Fitting an antibody Fv to an archaeal DUF1922 domain

This site posed a mixed chemical problem. Strands and a helix offered small alanines and greasy leucines, backbone groups were available for hydrogen bonding, and lysines and arginines lay around the edges. A binder had to cover the nonpolar surface while accommodating those polar groups. The target was a DUF1922 domain-containing protein from a Candidatus Bathyarchaeota archaeon. All structures and changes in binding described here came from computation, with nothing measured.

Target sequence: MKASSRKRYGIFRCRKCGGFNLAQLNFKTKTCPYCGARNSLSKVKFLAYASTWRAASEAVRRLKRLNK

Starting Fv: VH: QVQLVQSGGEVKKPGASVKVSCKASGYTLSSYAVSWVRQAPGQGLEWMGWINASYDLFNYEQKFQGRVTMTTDTSTGTAYMELRSLTSDDTAVYYCARLVERGRLLLSFIGMDVWGQGTTVTVSS VL: DIQLTQSPDSLAVSLGERATINCKSSQSLLYSSSGKNNLAWYQQKPGQPPKLLIYWASTRASGVPDRFSGSGSGTDFTLTISSLQAEDVAVYYCQQLYNLPVTFGGGTKVDIK

This is the structural model for those sequences.
């Protein structure tokens, strides 16, 4: 299986509050954990993709820390 | 003496794949994202995508989705770009470039400050 | 996608004279939070890779001569070569990194008259 080349997770900014969000790309929406807004994944602009949850979640943690 | 050194030129048949290497020296590959840009003969610059080795993150331009894979090998300091299902429209010089991020803002890019010398890929039947 | 339109497509300038290259964006490139415009300029000489000249619309990259300057904000940007030298014969590209996909202008060829 070539999981490293397949995007499974995406990182985007919530359209309402700008908070960094992590989404599984097999879903249609992601509710922002900061402001509660529901973001349609077909309408958000993804900053980056990852093939694993670990990579995506670590990137979001570092984005929050580095961008404060 | 920061530099990116790419693998040599290649001639390919339609339907084949090509994998171009890009070796970083004078800096740590995982400290920056690597972007890939191509230029067809007599044409402008076309962005293909980028990969960040440190976070295993990537983004590919839509026309290359499904045909391109970008990877890194941090133990050798080398980035790779593989383009599959080649056609004559893929004839170009392929560049790797170091993407510079804005200070403390991960994934906020400001420019490509170091470029490889380019790899010519010719696709002919 | 953000389109960048460069003008002119080509120009010829006498040695020592000013060359002016324009880049227009289909959308604003200004980050309101920082006041920075995310636009870069590159020089590409024949047979060579592009070389970063300017980033943030007006900041010269390391080692770039003072005769190169960038200006503009929002959607309209300018690269100026104040006194053209022989080694400045090249194609010049603007680039936006404001949104994905990253896009380049079509290029402006600068020659000596």
């Amino acid at each position: 299986m070539k999981a490293s080349s397949r995007k499974r997770y995406g990182i985007f900014r919530c359209r309402k509050c700008g908070g960094f969000n992590l989404a599984q790309l097999n879903f249609k929406t992601k509710t922002c954990p900061y402001c509660g807004a529901r973001n349609s994944l077909s309408k958000v602009k993804f900053l980056a993709y990852a093939s694993t949850w670990r990579a995506a979640s670590e990137a979001v943690r570092r984005l929050k820390r580095l961008n404060k | 003496q920061v530099q990116l050194v790419q693998s040599g030129g290649e001639v390919k048949k339609p339907g084949a794949s090509v994998k171009v290497s890009c070796k970083a020296s004078g800096y740590t590959l995982s400290s920056y994202a690597v972007s890939w840009v191509r230029q067809a003969p007599g044409q402008g610059l076309e962005w293909m995508g980028w990969i960040n080795a440190s976070y295993d993150l990537f983004n590919y331009e839509q026309k290359f989705q499904g045909r391109v894979t970008m990877t890194t090998d941090t133990s050798t300091g080398t980035a790779y770009m593989e383009l599959r299902s080649l056609t004559s429209d893929d004839t170009a010089v392929y560049y790797c470039a170091r993407l510079v991020e804005r200070g403390r803002l991960l994934l906020s890019f400001i420019g490509m400050d170091v470029w490889g010398q380019g790899t010519t890929v010719t696709v002919s039947s | 996608d953000i389109q960048l339109t460069q003008s002119p497509d080509s120009l010829a300038v006498s040695l020592g004279e000013r060359a002016t290259i324009n880049c227009k964006s289909s959308q604003s490139l200004l980050y309101s939070s920082s006041g920075k415009n995310n636009l870069a300029w590159y020089q590409q000489k024949p047979g060579q890779p592009p070389k970063l000249l300017i980033y943030w619309a007006s900041t010269r990259a390391s080692g770039v001569p003072d005769r190169f300057s960038g200006s503009g904000s929002g959607t309209d940007f300018t690269l100026t070569i104040s006194s053209l030298q022989a080694e400045d014969v090249a194609v010049y590209y603007c680039q936006q990194l404001y949104n994905l996909p990253v896009t380049f202008g079509g290029g402006t060829k600068v020659d000596i008259k």

HC and LC mark the antibody's heavy and light chains, each numbered sequentially. Every mutant was built on the current lead, initially the starting Fv, and compared with it.

The first mutant was HC F58T, in CDR-H2. The phenylalanine lay against target K7, Y49 and A50, and its backbone hydrogen bonded to that of Y49. The swap was strongly disfavored by the calculation, and no reliable pose emerged. Threonine can form the same backbone bond but covers much less surface, so the ring's packing was probably what went missing.

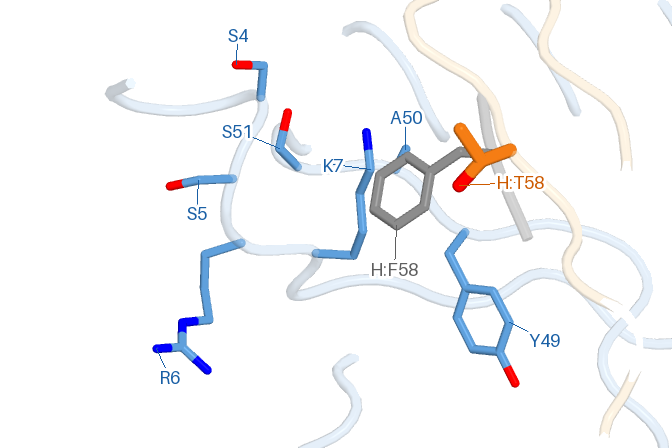
HC F58T near target K7, Y49 and A50, with the old side chain gray, the new one orange and target residues blue. In every panel, a dashed line is a polar contact in that particular model; the description keeps to bonds found in a majority of the models.

Next came HC D56N+F58S+L105W+L107D. Besides F58, this changed D56, which grazed target Y49, A50, S51 and A55, and two CDR-H3 leucines: L105 against target N67, and L107 against target A48 and L63. It ranked far worse, and the complex could not be modelled with confidence. Losing the ring and putting a carboxylate on a nonpolar patch were both plausible causes.

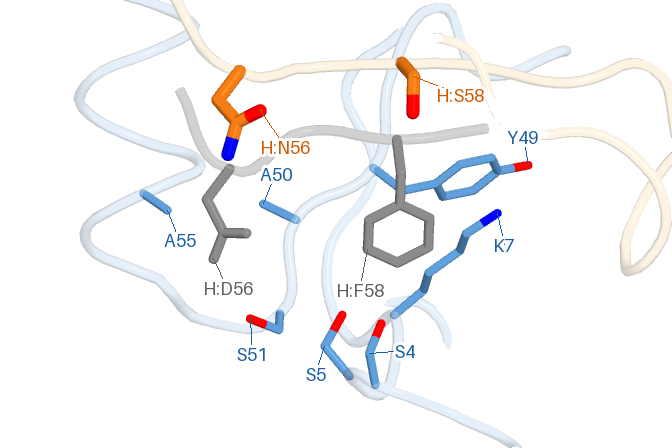
HC F58S and D56N beside target K7, Y49, A50, S51 and A55.

HC F58P+R104Y+L107S with LC L100F again replaced F58 and L107. HC R104 had only brushed target L66, while LC L100, in CDR-L3, rested on target L47 and made a backbone hydrogen bond to K45. The set was predicted to diminish binding sharply and gave no trustworthy pose. Proline lacks the amide hydrogen used in strand pairing, and serine offers little packing, though neither effect was isolated.

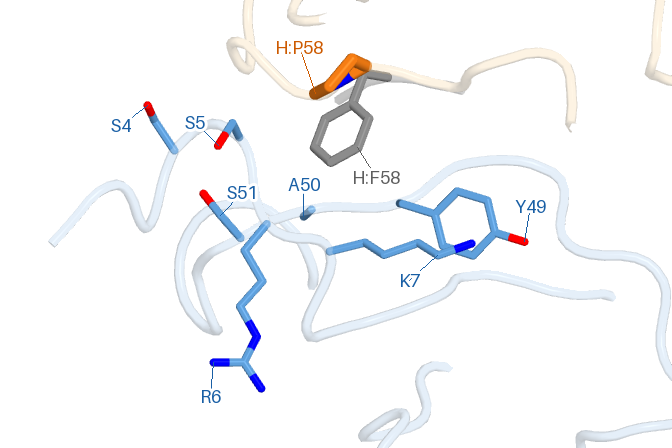
HC F58P, overlaid on the earlier design's pose, near target K7, Y49 and A50.

LC L100R was a single swap at that leucine beside target K45 and L47. The calculation favored it, making it the current lead. Arginine kept the K45 bond and the L47 packing and added a hydrogen bond to the target backbone at L47. Its carbon stem apparently stood in for leucine while its tip supplied a donor.

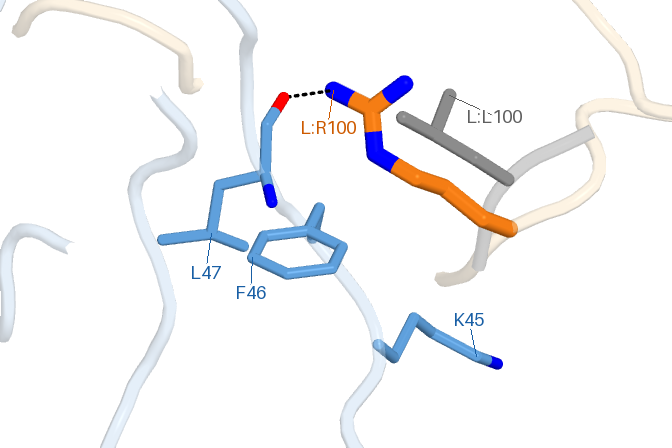
LC L100R next to target K45, F46 and L47.

HC Y55V+L105H replaced a tyrosine that packed on and hydrogen bonded to target R62, along with a leucine that now sat on target L66. The pair ranked better and was carried forward. H105 still leaned on L66, but V55 made only glancing contact with target A55 and R62. The tyrosine's bond was evidently dispensable, but the contacts did not explain the gain or show which swap produced it.

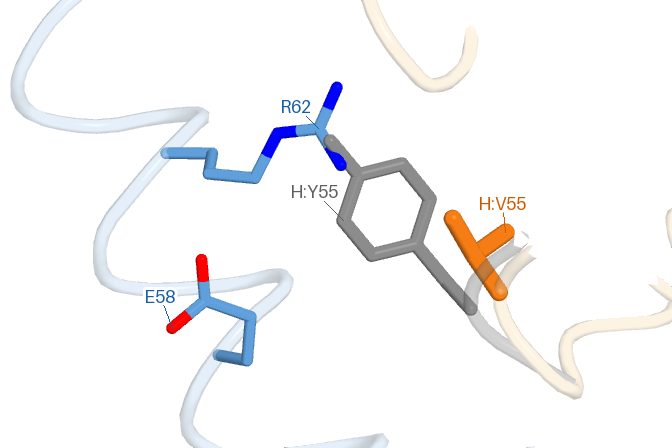
HC Y55V near target E58 and R62.

In HC N59T+R104L, the asparagine had hydrogen bonded to the target backbone at F46 and L47 and packed on Y49, whereas the arginine had hardly reached target L66. This mutant was computed to be highly unfavorable. T59 lost both bonds and merely skimmed target L47, A48 and Y49, while L104 stayed as marginal as R104. The missing amide was the likelier cause, although removing the arginine's charge could have contributed.

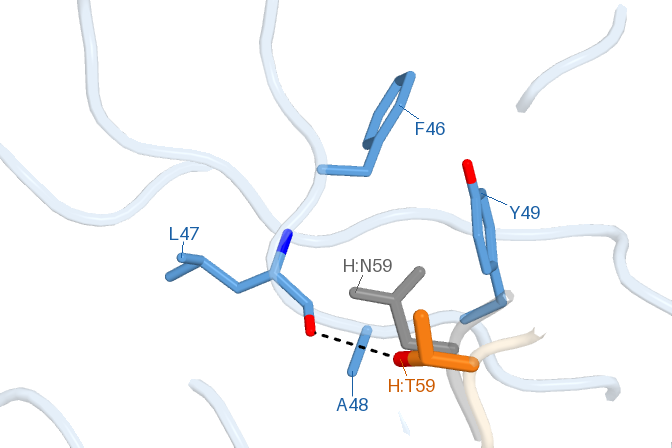
HC N59T along target F46, L47, A48 and Y49.

HC L57F+F58V+H105T with LC R100Y changed several contact points at once. HC L57 covered target A50 and A59, F58 held its usual site plus target R6, and H105 met target L66. LC R100 packed on target L47 and hydrogen bonded to K45 and the F46 backbone. The mutant ranked far worse, with no dependable pose. A larger side chain at HC 57 may have crowded the alanines just as valine left the neighboring site underfilled.

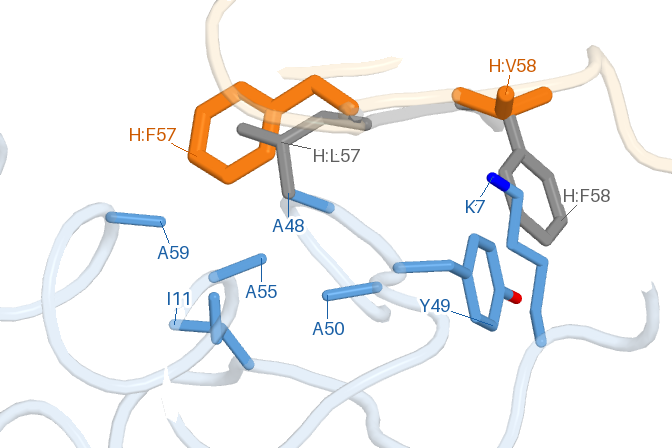
HC L57F and F58V facing target K7, Y49, A50 and A59.

HC W50I with LC P101Q replaced a tryptophan resting on target A48 and a proline that just reached target K45. The calculation strongly disfavored the pair, and the placement of the Fv became uncertain. Isoleucine may have been too small to cover A48, or losing proline may have loosened CDR-L3.

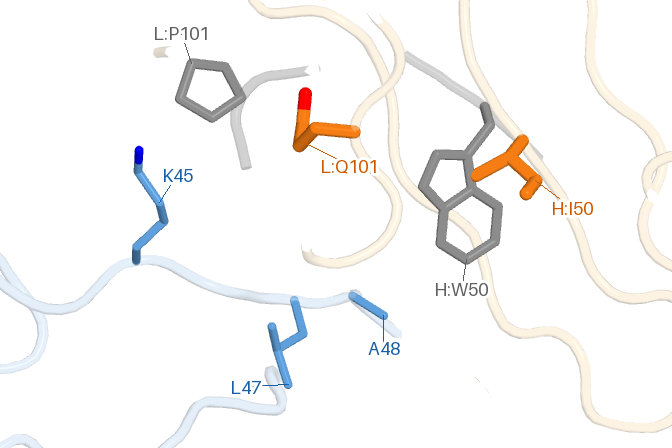
HC W50I and LC P101Q near target K45, L47 and A48.

HC F58Y+L107P with LC R100M+P101R followed. HC L107 had covered target L47, A48 and L63, while the other three held the contacts just described. The combination was predicted to diminish binding, and the pose shifted. HC Y58 kept target K7 and Y49 but lost R6 and A50, and P107 traded its packing for a backbone bond to target R62. LC M100 moved onto target A59 and L63. LC R101 packed on target K45 and L47 and bonded to the F46 backbone, but brought its positive charge close to K45. That repulsion and the lost packing probably outweighed the new contacts.

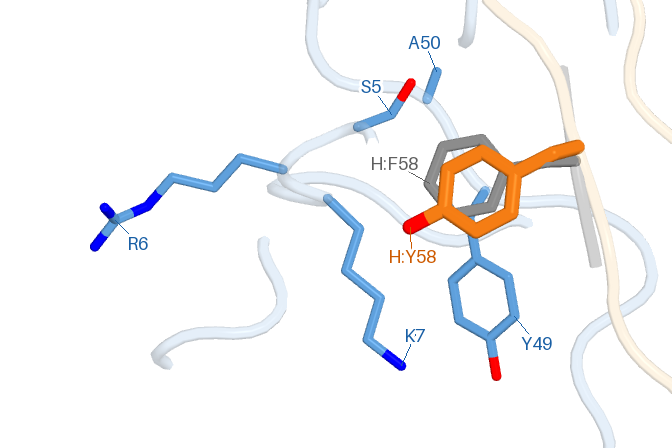
HC F58Y beside target R6, K7, Y49 and A50.

LC R100Q revisited the arginine lying on target L47 and bonded to K45 and the F46 backbone. It was computed to be favorable and became the current lead. Glutamine kept the K45 backbone bond and hydrogen bonded to the L47 backbone, though it no longer packed on that residue. HC L57 also gained contact with target A48. A neutral donor plausibly suited this lysine-bearing edge more than a cationic one did.

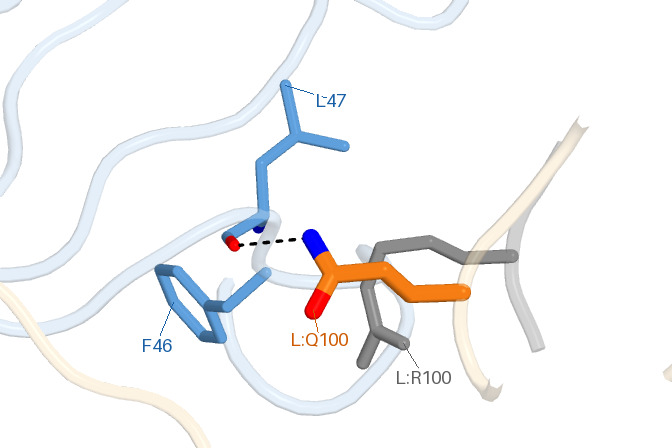
LC R100Q beside target F46 and L47.

HC F58Q+L106I altered the ring on target K7, Y49 and A50 and a CDR-H3 leucine on target A59, R62 and L63. A large drop in binding was predicted. Q58 retained the backbone bond to Y49 but packed only on K7, I106 lost R62, and HC N59 lost its bond to target F46. New contacts from HC D56 and H105 did not compensate. Strand pairing at HC 58 seemed insufficient without the packing around it.

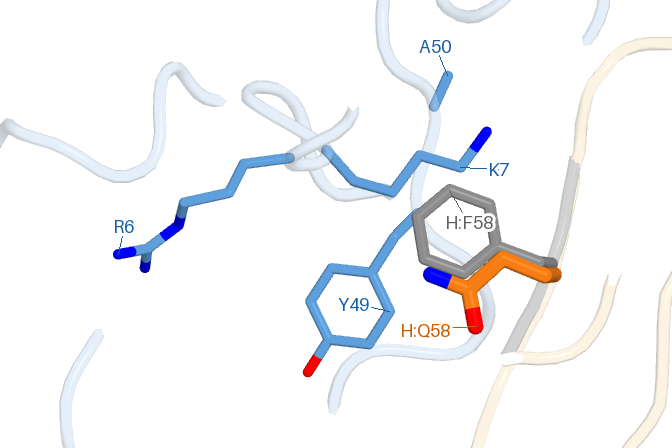
HC F58Q near target R6, K7, Y49 and A50.

HC V55R+R104P+L107F with LC P101L replaced three residues that made only light contact, near target R62, L66 and K45 respectively at HC 55, HC 104 and LC 101. The fourth, HC L107, lay on target L47 and A48. The result ranked far worse. HC R55 sat near the like charge of R62, P104 made no steady contact, F107 moved to target A59 and L63, and LC L101 packed on K45. HC L57, F58 and L106 each lost a contact, suggesting that a disturbed fit added to the repulsion.

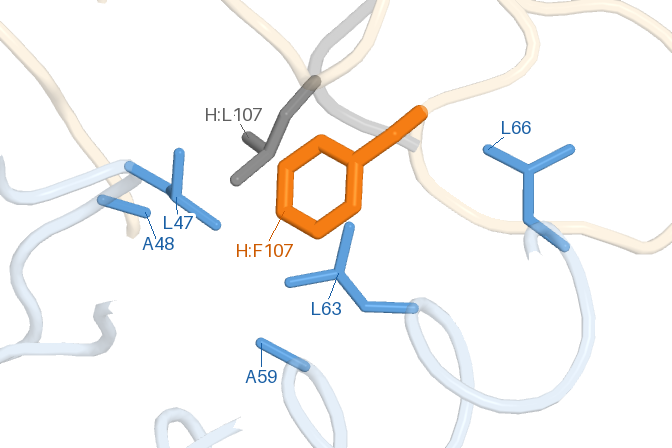
HC L107F among target L47, A48, A59 and L63.

HC S54A with LC L30F+Y31R+N99E changed four residues that had no persistent contact with the target. These swaps were predicted to boost binding, and all were kept in the current lead. Only LC E99 gained a contact, a salt bridge to target K45. That charge pairing was the simplest explanation, although indirect effects from the other three could not be excluded.

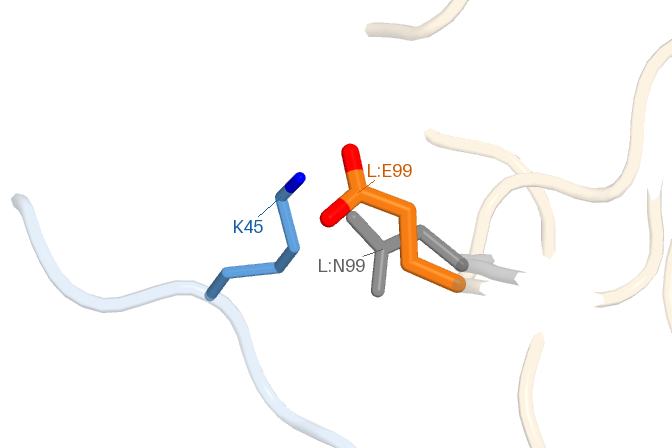
LC N99E next to target K45.

HC W50F+L57M replaced the tryptophan on target A48 and the leucine on target A48, A50 and A59. The calculation disfavored this heavily. F50 only grazed target L47 and A48, M57 reached target I11 but left A50, and HC F58 lost A50 too. Despite some new contacts elsewhere, these conservative swaps appeared to spoil a close fit over the alanines.

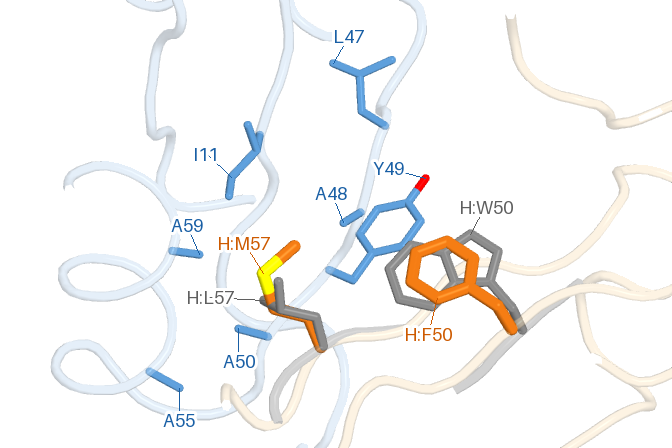
HC L57M and W50F around target I11, A48, A50 and A59.

HC F58R+N59Y+H105S with LC E99D changed the two CDR-H2 residues bonded to the target backbone at F46, L47 and Y49, the histidine on target L66, and the glutamate paired with target K45. It was computed to be very unfavorable. HC R58 kept only its backbone bond, Y59 packed on L47 without asparagine's hydrogen bonds, and S105 scarcely met L66. LC D99 preserved the salt bridge, so the heavy-chain losses were the more likely cause.

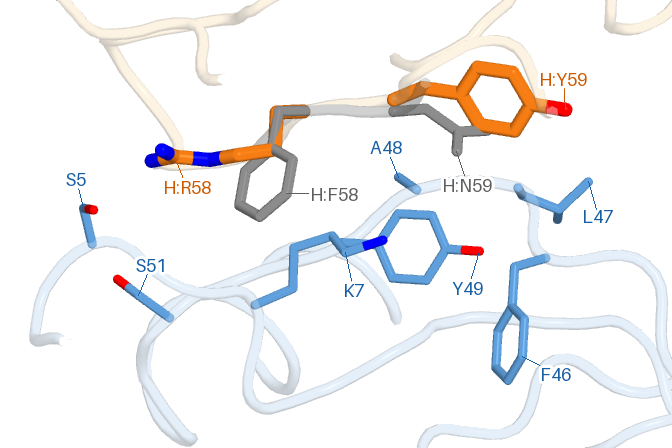
HC F58R and N59Y along target K7, F46, L47 and Y49.

The best design overall carried HC S54A+Y55V+L105H and LC L30F+Y31R+N99E+L100Q. It ranked far better than the start, and its interface was predicted with confidence.

Final Fv: VH: QVQLVQSGGEVKKPGASVKVSCKASGYTLSSYAVSWVRQAPGQGLEWMGWINAAVDLFNYEQKFQGRVTMTTDTSTGTAYMELRSLTSDDTAVYYCARLVERGRHLLSFIGMDVWGQGTTVTVSS VL: DIQLTQSPDSLAVSLGERATINCKSSQSLFRSSSGKNNLAWYQQKPGQPPKLLIYWASTRASGVPDRFSGSGSGTDFTLTISSLQAEDVAVYYCQQLYEQPVTFGGGTKVDIK

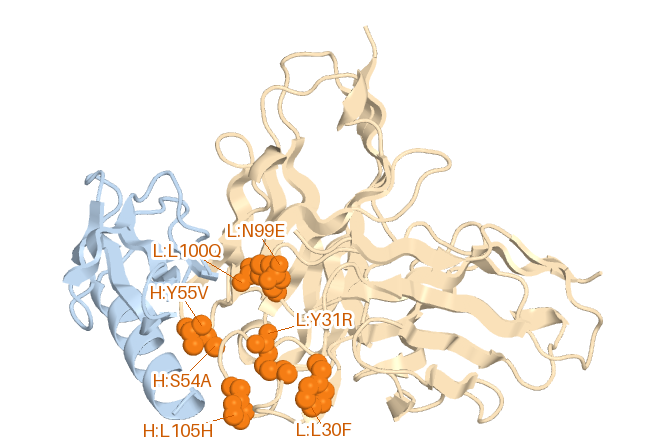
The final complex, with the target pale blue, the binder pale orange and side chains that differ from the start shown as orange spheres.

For this target, the predictions favored keeping CDR-H2 fitted to the strand. That meant phenylalanine at HC 58 against target K7, Y49 and A50, asparagine at HC 59 bonding to the F46 and L47 backbone, and HC W50 and L57 covering the alanines. Leucines at HC 106 and 107 covered target A59, L63 and L47, with HC H105 on L66 and HC Q65 bonding to K7 at the margins. Of these, only F58 was swapped alone, so the case for the others was less direct. At the edge, the predictions favored a neutral hydrogen-bond donor at LC 100 and, more tentatively, an acid at LC 99 facing target K45. They argued against losing the ring at HC 58 or the amide at HC 59, reshaping the nonpolar side chains at HC 50, 57 and 107, and placing positive charge at LC 101 or HC 55, beside target K45 and R62.